Designing a nanobody against a peptidyl-prolyl cis-trans isomerase

A tryptophan sits among tyrosines, phenylalanines and aliphatic side chains at this site on a peptidyl-prolyl cis-trans isomerase, an enzyme that interconverts the cis and trans forms of peptide bonds preceding proline. Every structure here, and every gain, loss or lack of change in binding, is computed rather than measured.

Target sequence: MSDTQKSKPEIEAPQGPAPEALEIVDIVEGDGAEATEGATVDVHYLGVDYDSGEEFDSSWSRGQSIQFPLRGLIQGWQDGIPGMKVGGRRQLTIPPQLAYGPAGTGHPLGGKTLIFVIDLLDVK

Starting nanobody: QLQLVESGGGLVQAGGSLRLSCTASGSTLLMGWFRQGPGKEREFVAVILWKTGKTYYVDSVKGRFTISRDNAKNTLYLQMNSLKSEDTAVYYCAARIGPRRNRKYWGKGTRVTVSS

Computed backbone of the complex, before any changes:
């Protein structure tokens, strides 16, 4: 399946209270290589604020995927991406302790639950 | 490699104003300002979430400093008003890209001196 058949996902505003732990939902099961702990992944991604639905980051707007070594990413990505296969799309709902930490630290995403939708394009 | 270039520092009397600028070589999640006064640790001043424009400030500068951005120029600003001697520091532009937990990119800094 080629990348030209996929488009930027739409994320509907969730209902109810934010989850207290990482939630993982596979939207599309991939059929390629499996990402393992510590891998470098090539992804497209979209991030929105759980409470407001406001998009705060996206690789789609740049038109180019990004390669990330998992080891340096927020904990929710390190915990939630292993097991994805290339060609897959996974939604992660990440509580603040697994994202950017508590409110009041001066980090604008501190205290926020974040929703990421991640397309795994390659594993290195 | 993201590059950050600051400008606008200088000498100013207490009560005066300066505007700092920082130009980024690429897209960022967050951009902000940190400062390091003589003999002190580097401390947070202000940050802007690039896509949304939301801002956050350390309490000691609220009402006096305004962080802003120009998307077209990839440029971050810090308008500093009502400057005090304790604002004397080297001011560093900083940025984060994507979901990276710990890595910040730093400029070389621009010196601000507030004379009494």
């Amino acid at each position: 399946m080629s990348d030209t058949q996929k488009s930027k996902p739409e994320i509907e505003a969730p209902q109810g209270p934010a989850p207290e732990a990482l939630e993982i939902v596979d939207i599309v099961e991939g059929d390629g290589a499996e990402a393992t702990e510590g891998a470098t992944v090539d992804v497209h991604y979209l991030g929105v604020d759980y409470d407001s639905g406001e998009e705060f980051d996206s690789s789609w707007s740049r038109g180019q995927s990004i390669q990330f070594p998992l080891r340096g990413l927020i904990q929710g990505w390190q915990d939630g991406i292993p097991g994805m296969k290339v060609g897959g799309r996974r939604q992660l709902t990440i509580p603040p302790q697994l994202a950017y930490g508590p409110a009041g630290t001066g980090h604008p995403l501190g205290g926020k639950t974040l929703i990421f939708v991640i397309d795994l394009l390659d594993v290195k | 490699q993201l590059q950050l270039v600051e400008s606008g520092g200088g000498l100013v009397q207490a009560g005066g104003s300066l505007r700092l600028s920082c130009t980024a070589s690429g897209s960022t999640l967050l951009m902000g300002w940190f400062r390091q006064g003589p003999g002190k640790e580097r401390e947070f001043v202000a940050v802007i979430l690039w896509k949304t424009g939301k801002t956050y400030y350390v309490d000691s500068v609220k009402g006096r400093f305004t962080i802003s951005r120009d998307n077209a120029k990839n440029t971050l600003y810090l308008q500093m008003n009502s400057l005090k001697s304790e604002d004397t520091a080297v001011y560093y532009c900083a940025a984060r890209i994507g979901p990276r937990r710990n890595r910040k990119y730093w400029g070389k800094g621009t010196r601000v001196t507030v004379s009494s």

Numbering runs sequentially along each chain, not by an antibody scheme. All substitutions are in the nanobody, whose binding loops are CDR1, CDR2 and CDR3. Each variant is built on and compared with the baseline, the best design so far.

1. Q: T28 in CDR1 has no steady target contact, and R100 in CDR3 only grazes target F68, G72, L73 and Y100. What do T28->V and R100->S do? A: They are predicted to boost binding greatly, and both enter the baseline. The new residues touch the target only lightly, but binder I97 now rests against target F68, and binder R101 against target L73. Removing a bulky, charged side chain may let CDR3 settle onto this nonpolar patch, though either substitution could be responsible.

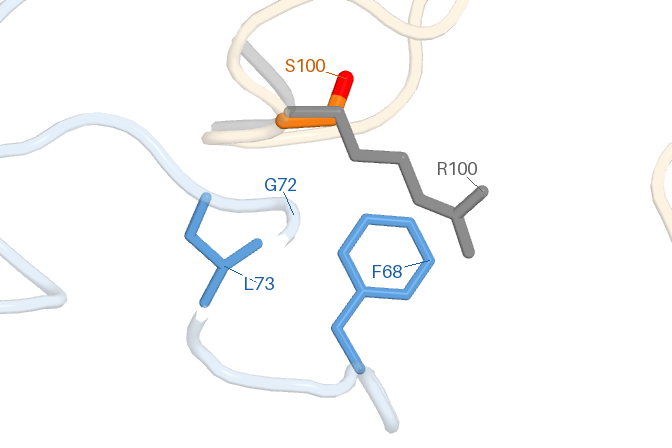
R100->S is shown with the old side chain in gray, the new one in orange and target F68, G72 and L73 in blue. In every panel, a dashed line is a polar contact in that particular model; the description keeps to bonds found in a majority of the models.

2. Q: S27 in CDR1 hydrogen-bonds to target R62. K51 in CDR2 lies along target E55, F56 and D57, forming a salt bridge with E55 while close to the like-charged target K8. How do S27->R and K51->A fare? A: Predicted binding diminishes, so the baseline stays. The hydrogen bond and salt bridge vanish, A51 reaches only target F56, and binder G98 loses its backbone bond to target Y100. Lost contact and the pairing of two arginines may both contribute.

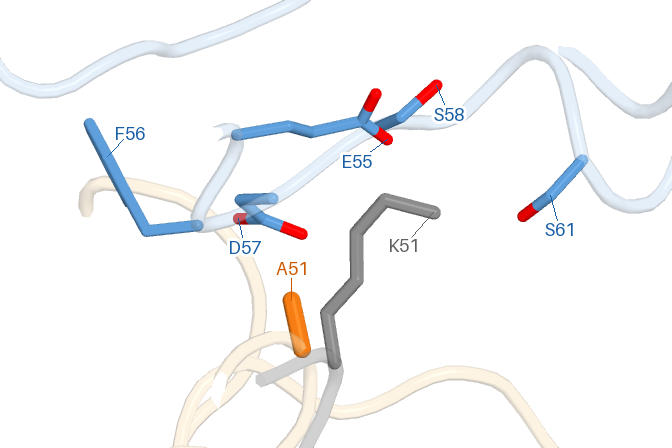
K51->A is shown beside target E55, F56 and D57.

3. Q: Y56, just past CDR2, rests on target P108, and I97 in CDR3 on target F68. What follows from Y56->F and I97->H? A: The pair is predicted to diminish binding and is dropped. Both contacts survive, and H97 also reaches target I66, so the contacts do not explain the decline.

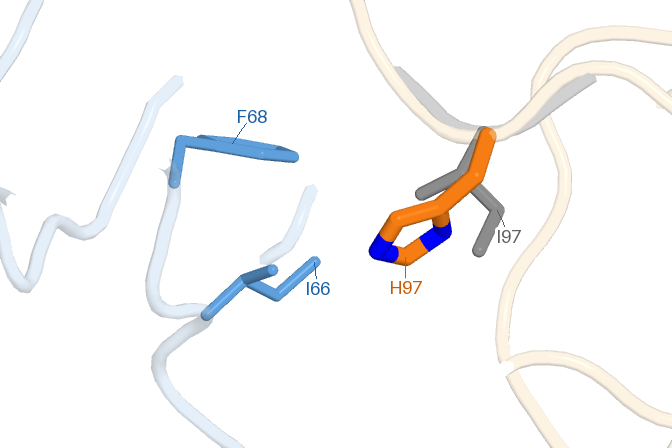
I97->H appears with target I66 and F68.

4. Q: T52 in CDR2 sits against target E54 and F56, while the backbone of G98 in CDR3 hydrogen-bonds to target Y100. What about T52->L with G98->S? A: Binding is predicted to diminish sharply, and neither is kept. The variant cannot be placed reliably on the target. The loop may need glycine's backbone freedom, or leucine may fit poorly beside the acidic target E54.

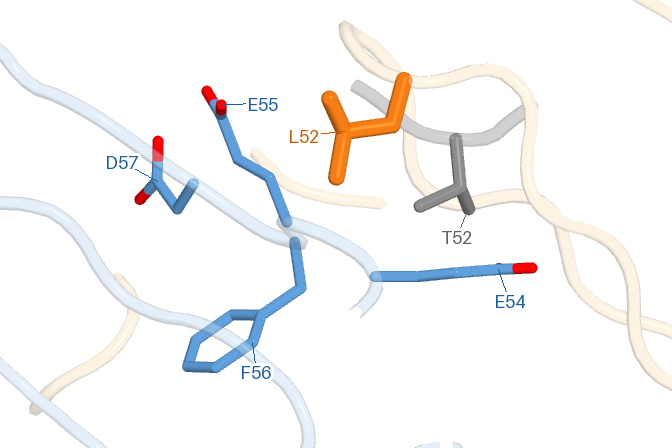
T52->L is drawn near target E54, E55, F56 and D57.

5. Q: In CDR3, P99 nestles among target Y45, L73, I74 and W77 and shares a backbone hydrogen bond with I74. R101 touches target L73 and bonds to the backbones of target R71 and G72. What happens with P99->T and R101->S? A: Modelled binding is greatly diminished, and the baseline stands. No dependable bound structure emerges. Small polar side chains plausibly replace neither proline's rigid, nonpolar ring nor arginine's reach.

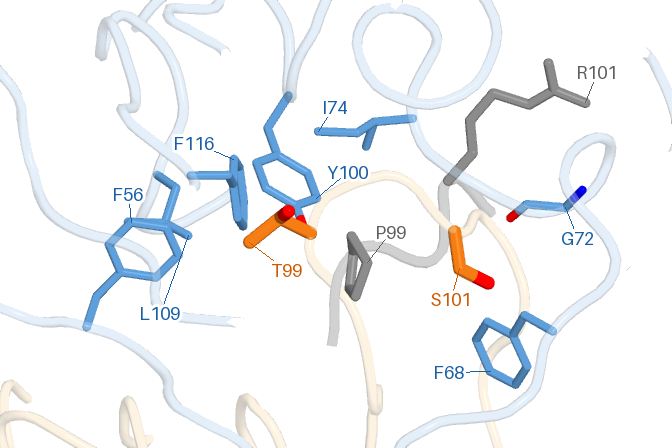
P99->T and R101->S are laid onto the earlier design's pose, near target F68, G72, I74 and Y100.

6. Q: In CDR2, L49 touches target L109, and K51 spans target E55, F56 and D57, with its salt bridge to E55. What do L49->M and K51->L bring? A: A boost in binding is predicted, and both are carried forward. M49 reaches target P108 as well as L109, while L51 covers the same stretch as lysine without the salt bridge. Nonpolar bulk may matter more than charge at 51, and leucine also avoids repelling target K8, but methionine could share the credit.

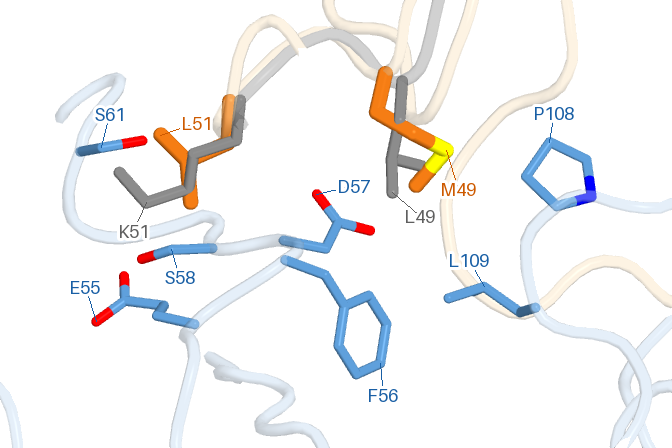
K51->L and L49->M are shown with target E55, F56, D57, P108 and L109.

7. Q: L29 in CDR1 lies against target F56, D57 and L109, and S100 skims target G72, L73, I74 and Y100. How does a variant with L29->H and S100->L compare? A: It is predicted to diminish binding greatly and is set aside. H29 hydrogen-bonds to target D57 but leaves L109, L100 meets target F68, and binder G98 loses its bond to target Y100. The new polar bond may be poor compensation for those losses.

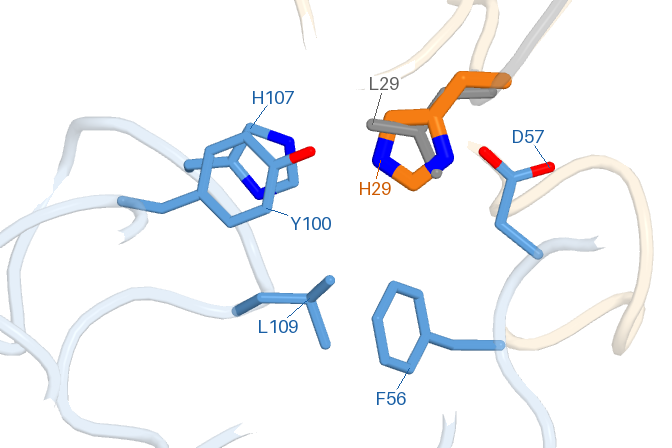
L29->H appears among target F56, D57, Y100 and L109.

8. Q: R96 in CDR3 leans on target H107, and S100 still only skims the surface. What comes of R96->E with S100->L? A: Together they are predicted to boost binding, and they join the baseline. E96 hydrogen-bonds to target H107, L100 covers target F68 and L73, and binder L29 gains contact with target Y100. Glutamate can accept a hydrogen bond from histidine, and leucine seems suited to the nonpolar patch. Since variant 7 also carries S100->L, its decline probably traces to L29->H.

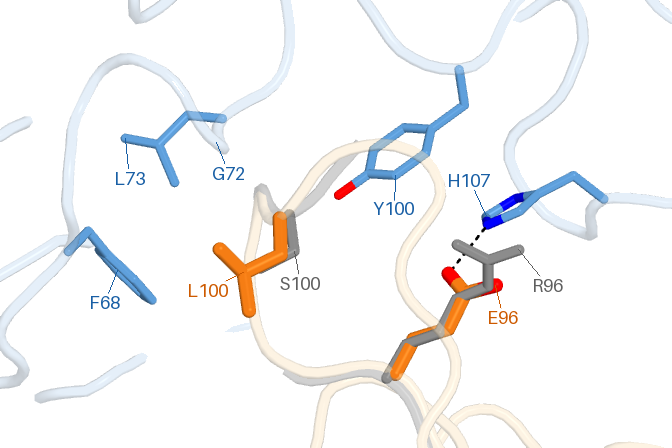
S100->L and R96->E are drawn with target F68, L73 and H107.

9. Q: P99 now contacts target Y45, F68, I74 and W77, while R101 touches target I74 and pairs with the backbone of target G72. What is the effect of P99->Y and R101->P? A: Expected binding diminishes steeply, leaving the baseline unchanged. Y99 still meets target Y45 and W77 but trades packing against F68 and I74 for I66 and L73. P101 loses the bond to target G72, probably because proline has no backbone NH to donate.

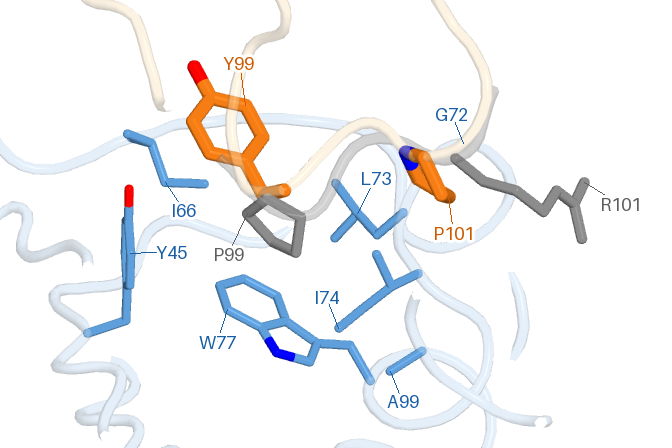
P99->Y and R101->P are shown near target Y45, G72, I74 and W77.

10. Q: E96 hydrogen-bonds to target H107, and L100 covers target F68 and L73. Where do E96->V and L100->E lead? A: They are predicted to diminish binding greatly and are discarded. V96 finds no steady partner, E100 keeps only target F68, and binder L29 parts from target Y100. Valine's side chain cannot hydrogen-bond, and a charge on the nonpolar patch is probably costly.

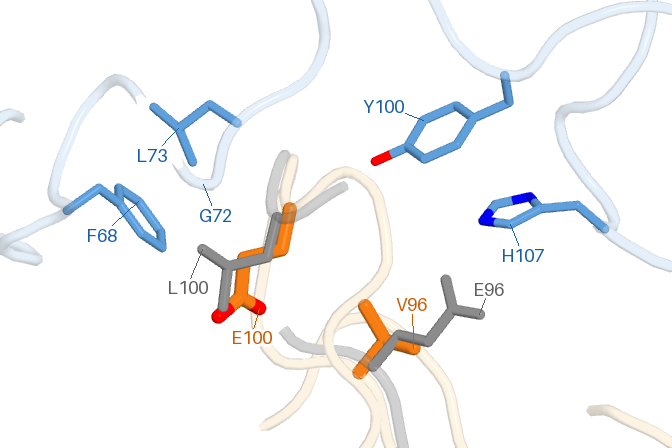
L100->E and E96->V appear with target F68, L73 and H107.

11. Q: T52 rests on target E54 and F56, and P99 occupies the pocket around target W77. What do T52->V and P99->I do? A: Computed binding is much diminished, so neither is retained. V52 loses target F56, and the salt bridge from binder K54 to target E54 breaks. I99 keeps target W77 and the backbone bond to I74 but leaves Y45 and F68 for I66, L73 and F116. Being nonpolar may not be enough in this pocket, and threonine's hydroxyl may also matter.

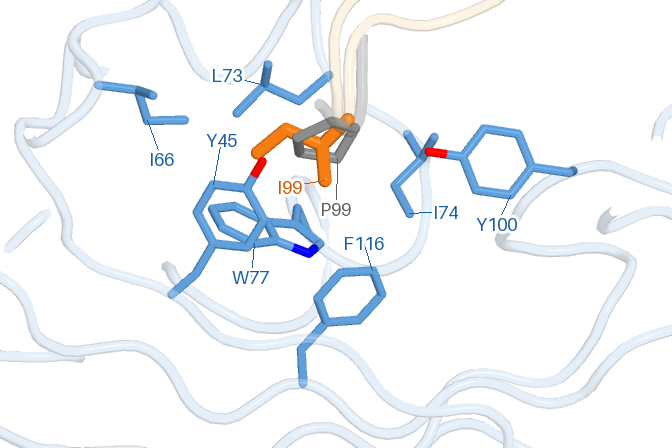
P99->I is drawn among target Y45, I66, L73, I74, W77 and F116.

12. Q: L51 spans target E55, F56 and D57, and P99 contacts target Y45, F68, I74 and W77. What about L51->G and P99->G? A: This variant is predicted to diminish binding, and the baseline holds. G51 merely brushes target F56. G99 loses the ring's packing, but its backbone bonds to both target I74 and Y100. The decline is milder than in the earlier variants at 99, perhaps because glycine forces no ill-fitting side chain into the pocket, although the partner substitutions differ.

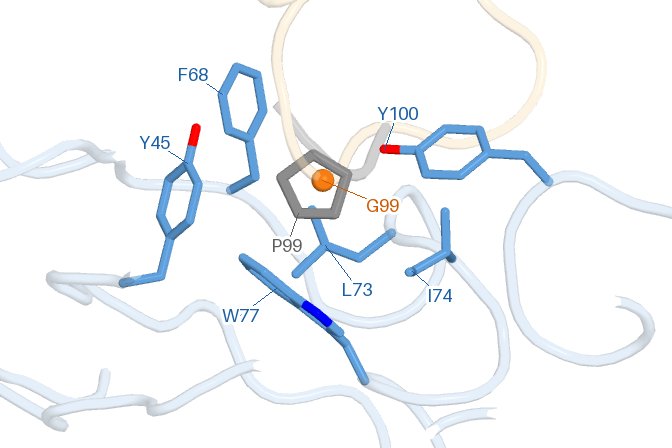
P99->G is shown with target Y45, F68, I74, W77 and Y100.

13. Q: L29 touches target F56, D57, Y100 and L109, and T52 touches target E54 and F56. How do L29->Y and T52->M fare? A: Binding is predicted to diminish greatly, and both are dropped. M52 keeps threonine's partners, whereas Y29 hydrogen-bonds to target Y100 and loses target F56. An aromatic ring may fit this spot less snugly than leucine does.

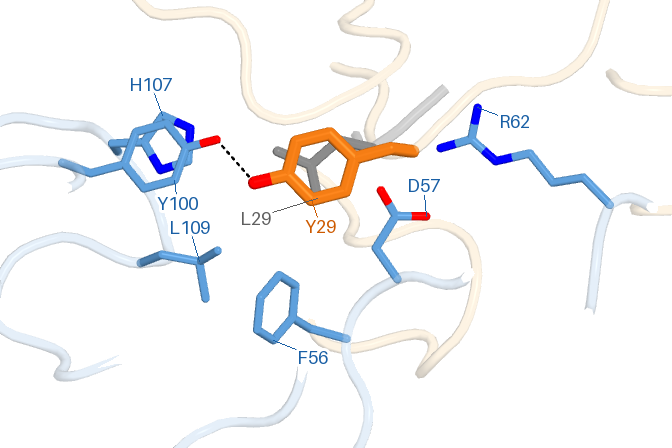
L29->Y appears beside target F56, D57, Y100 and L109.

14. Q: With T52 against target E54 and F56, and E96 bonded to target H107, what follows from T52->G and E96->Q? A: Predicted binding diminishes sharply, and the baseline remains. G52 has no lasting contact, while Q96 preserves the hydrogen bond. Lost packing at 52 is a plausible cause, but so is the missing negative charge at 96.

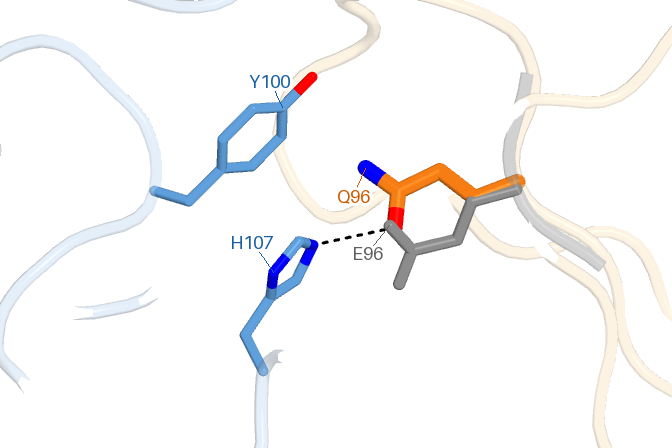
E96->Q is drawn with target Y100 and H107.

15. Q: T52 meets target E54 and F56, and G98 bonds through its backbone to target Y100. What do T52->Y and G98->H bring? A: They are predicted to diminish binding greatly and are not kept. Y52 hydrogen-bonds to target E55, and H98 contacts target Y45, Y100 and F116 with a hydrogen bond to Y100. Binder L29, however, loses target L109. The added contacts do not explain the result, though the larger rings may strain the loops.

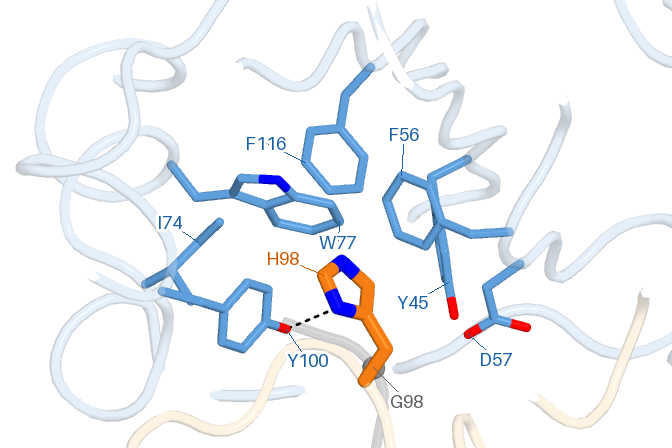
G98->H is shown among target Y45, Y100 and F116.

16. Q: V28 grazes target D57 and R62, and L29 sits against target F56, D57, Y100 and L109. What happens with V28->N and L29->Y? A: Modelled binding is strongly diminished, and the variant is set aside. N28 only brushes target R62, while Y29 bonds to target Y100 but loses F56 and L109. As in variants 7 and 13, a polar ring at 29 seems a poor trade for leucine's packing, though it is never tested alone.

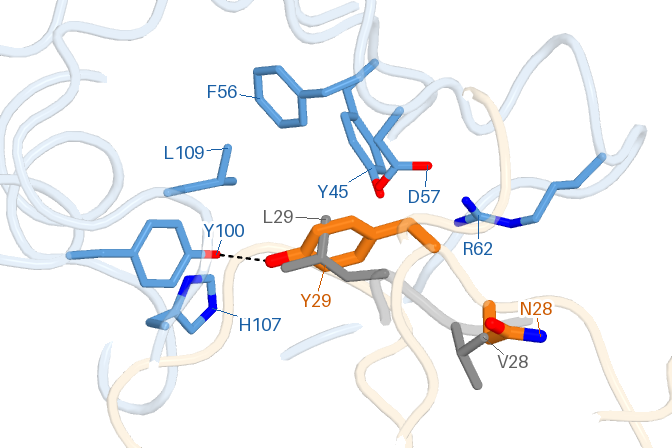
L29->Y and V28->N appear near target F56, D57, R62, Y100 and L109.

17. Q: E96 hydrogen-bonds to target H107, and R101 touches target I74 while pairing with the backbone of target G72. How do E96->N and R101->Q compare? A: The pair is predicted to diminish binding greatly, so the baseline stays. Q101 keeps both of arginine's contacts, but N96 has no steady partner. Asparagine may be too short to reach the histidine, and losing either charge could also matter.

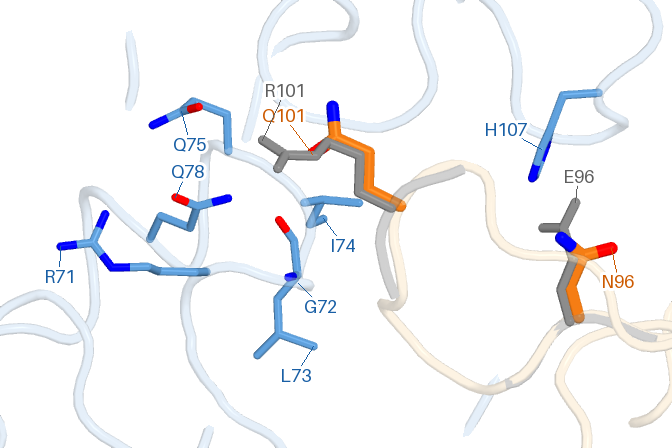
R101->Q and E96->N are drawn with target G72, I74 and H107.

The best design is variant 8, which carries T28->V, L49->M, K51->L, R96->E and R100->L (by way of serine). Together these are predicted to boost binding greatly over the start, and the interface is modelled with confidence.

Final nanobody: QLQLVESGGGLVQAGGSLRLSCTASGSVLLMGWFRQGPGKEREFVAVIMWLTGKTYYVDSVKGRFTISRDNAKNTLYLQMNSLKSEDTAVYYCAAEIGPLRNRKYWGKGTRVTVSS

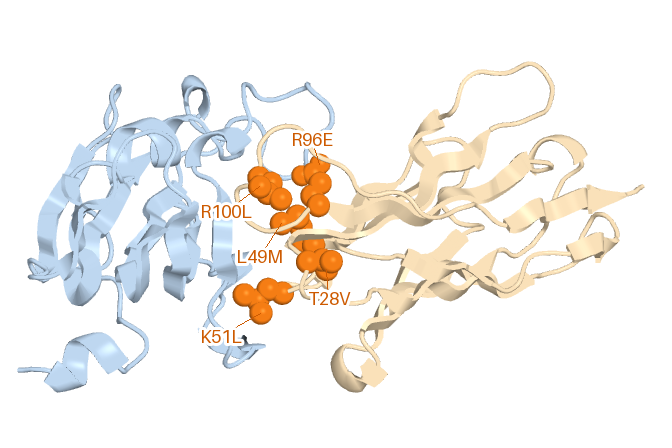
The final complex shows the target in pale blue and the binder in pale orange, with side chains that differ from the start as orange spheres.

What does this target want from a binder? Because the substitutions come in pairs, preferences at single positions are inferences. In CDR3, the predictions favor proline at 99 against target Y45, F68, I74 and W77, with backbone hydrogen bonds from binder G98, P99 and R101 to target Y100, I74 and G72, respectively. Around this core they favor glutamate at 96 for target H107, isoleucine at 97 for target F68, and leucine at 100 for target F68 and L73.

In the other loops, they favor leucine at 29 and 51 and methionine at 49, covering the surface around target F56, P108 and L109. Serine at 27 bonds to target R62, threonine at 52 fits against target E54 and F56, and lysine at 54 forms a salt bridge with target E54. The predictions argue against polar rings at 29, trimming the side chain at 51, placing a charge at 100, and replacing binder T52, E96, G98 or P99, even when the replacement adds a hydrogen bond.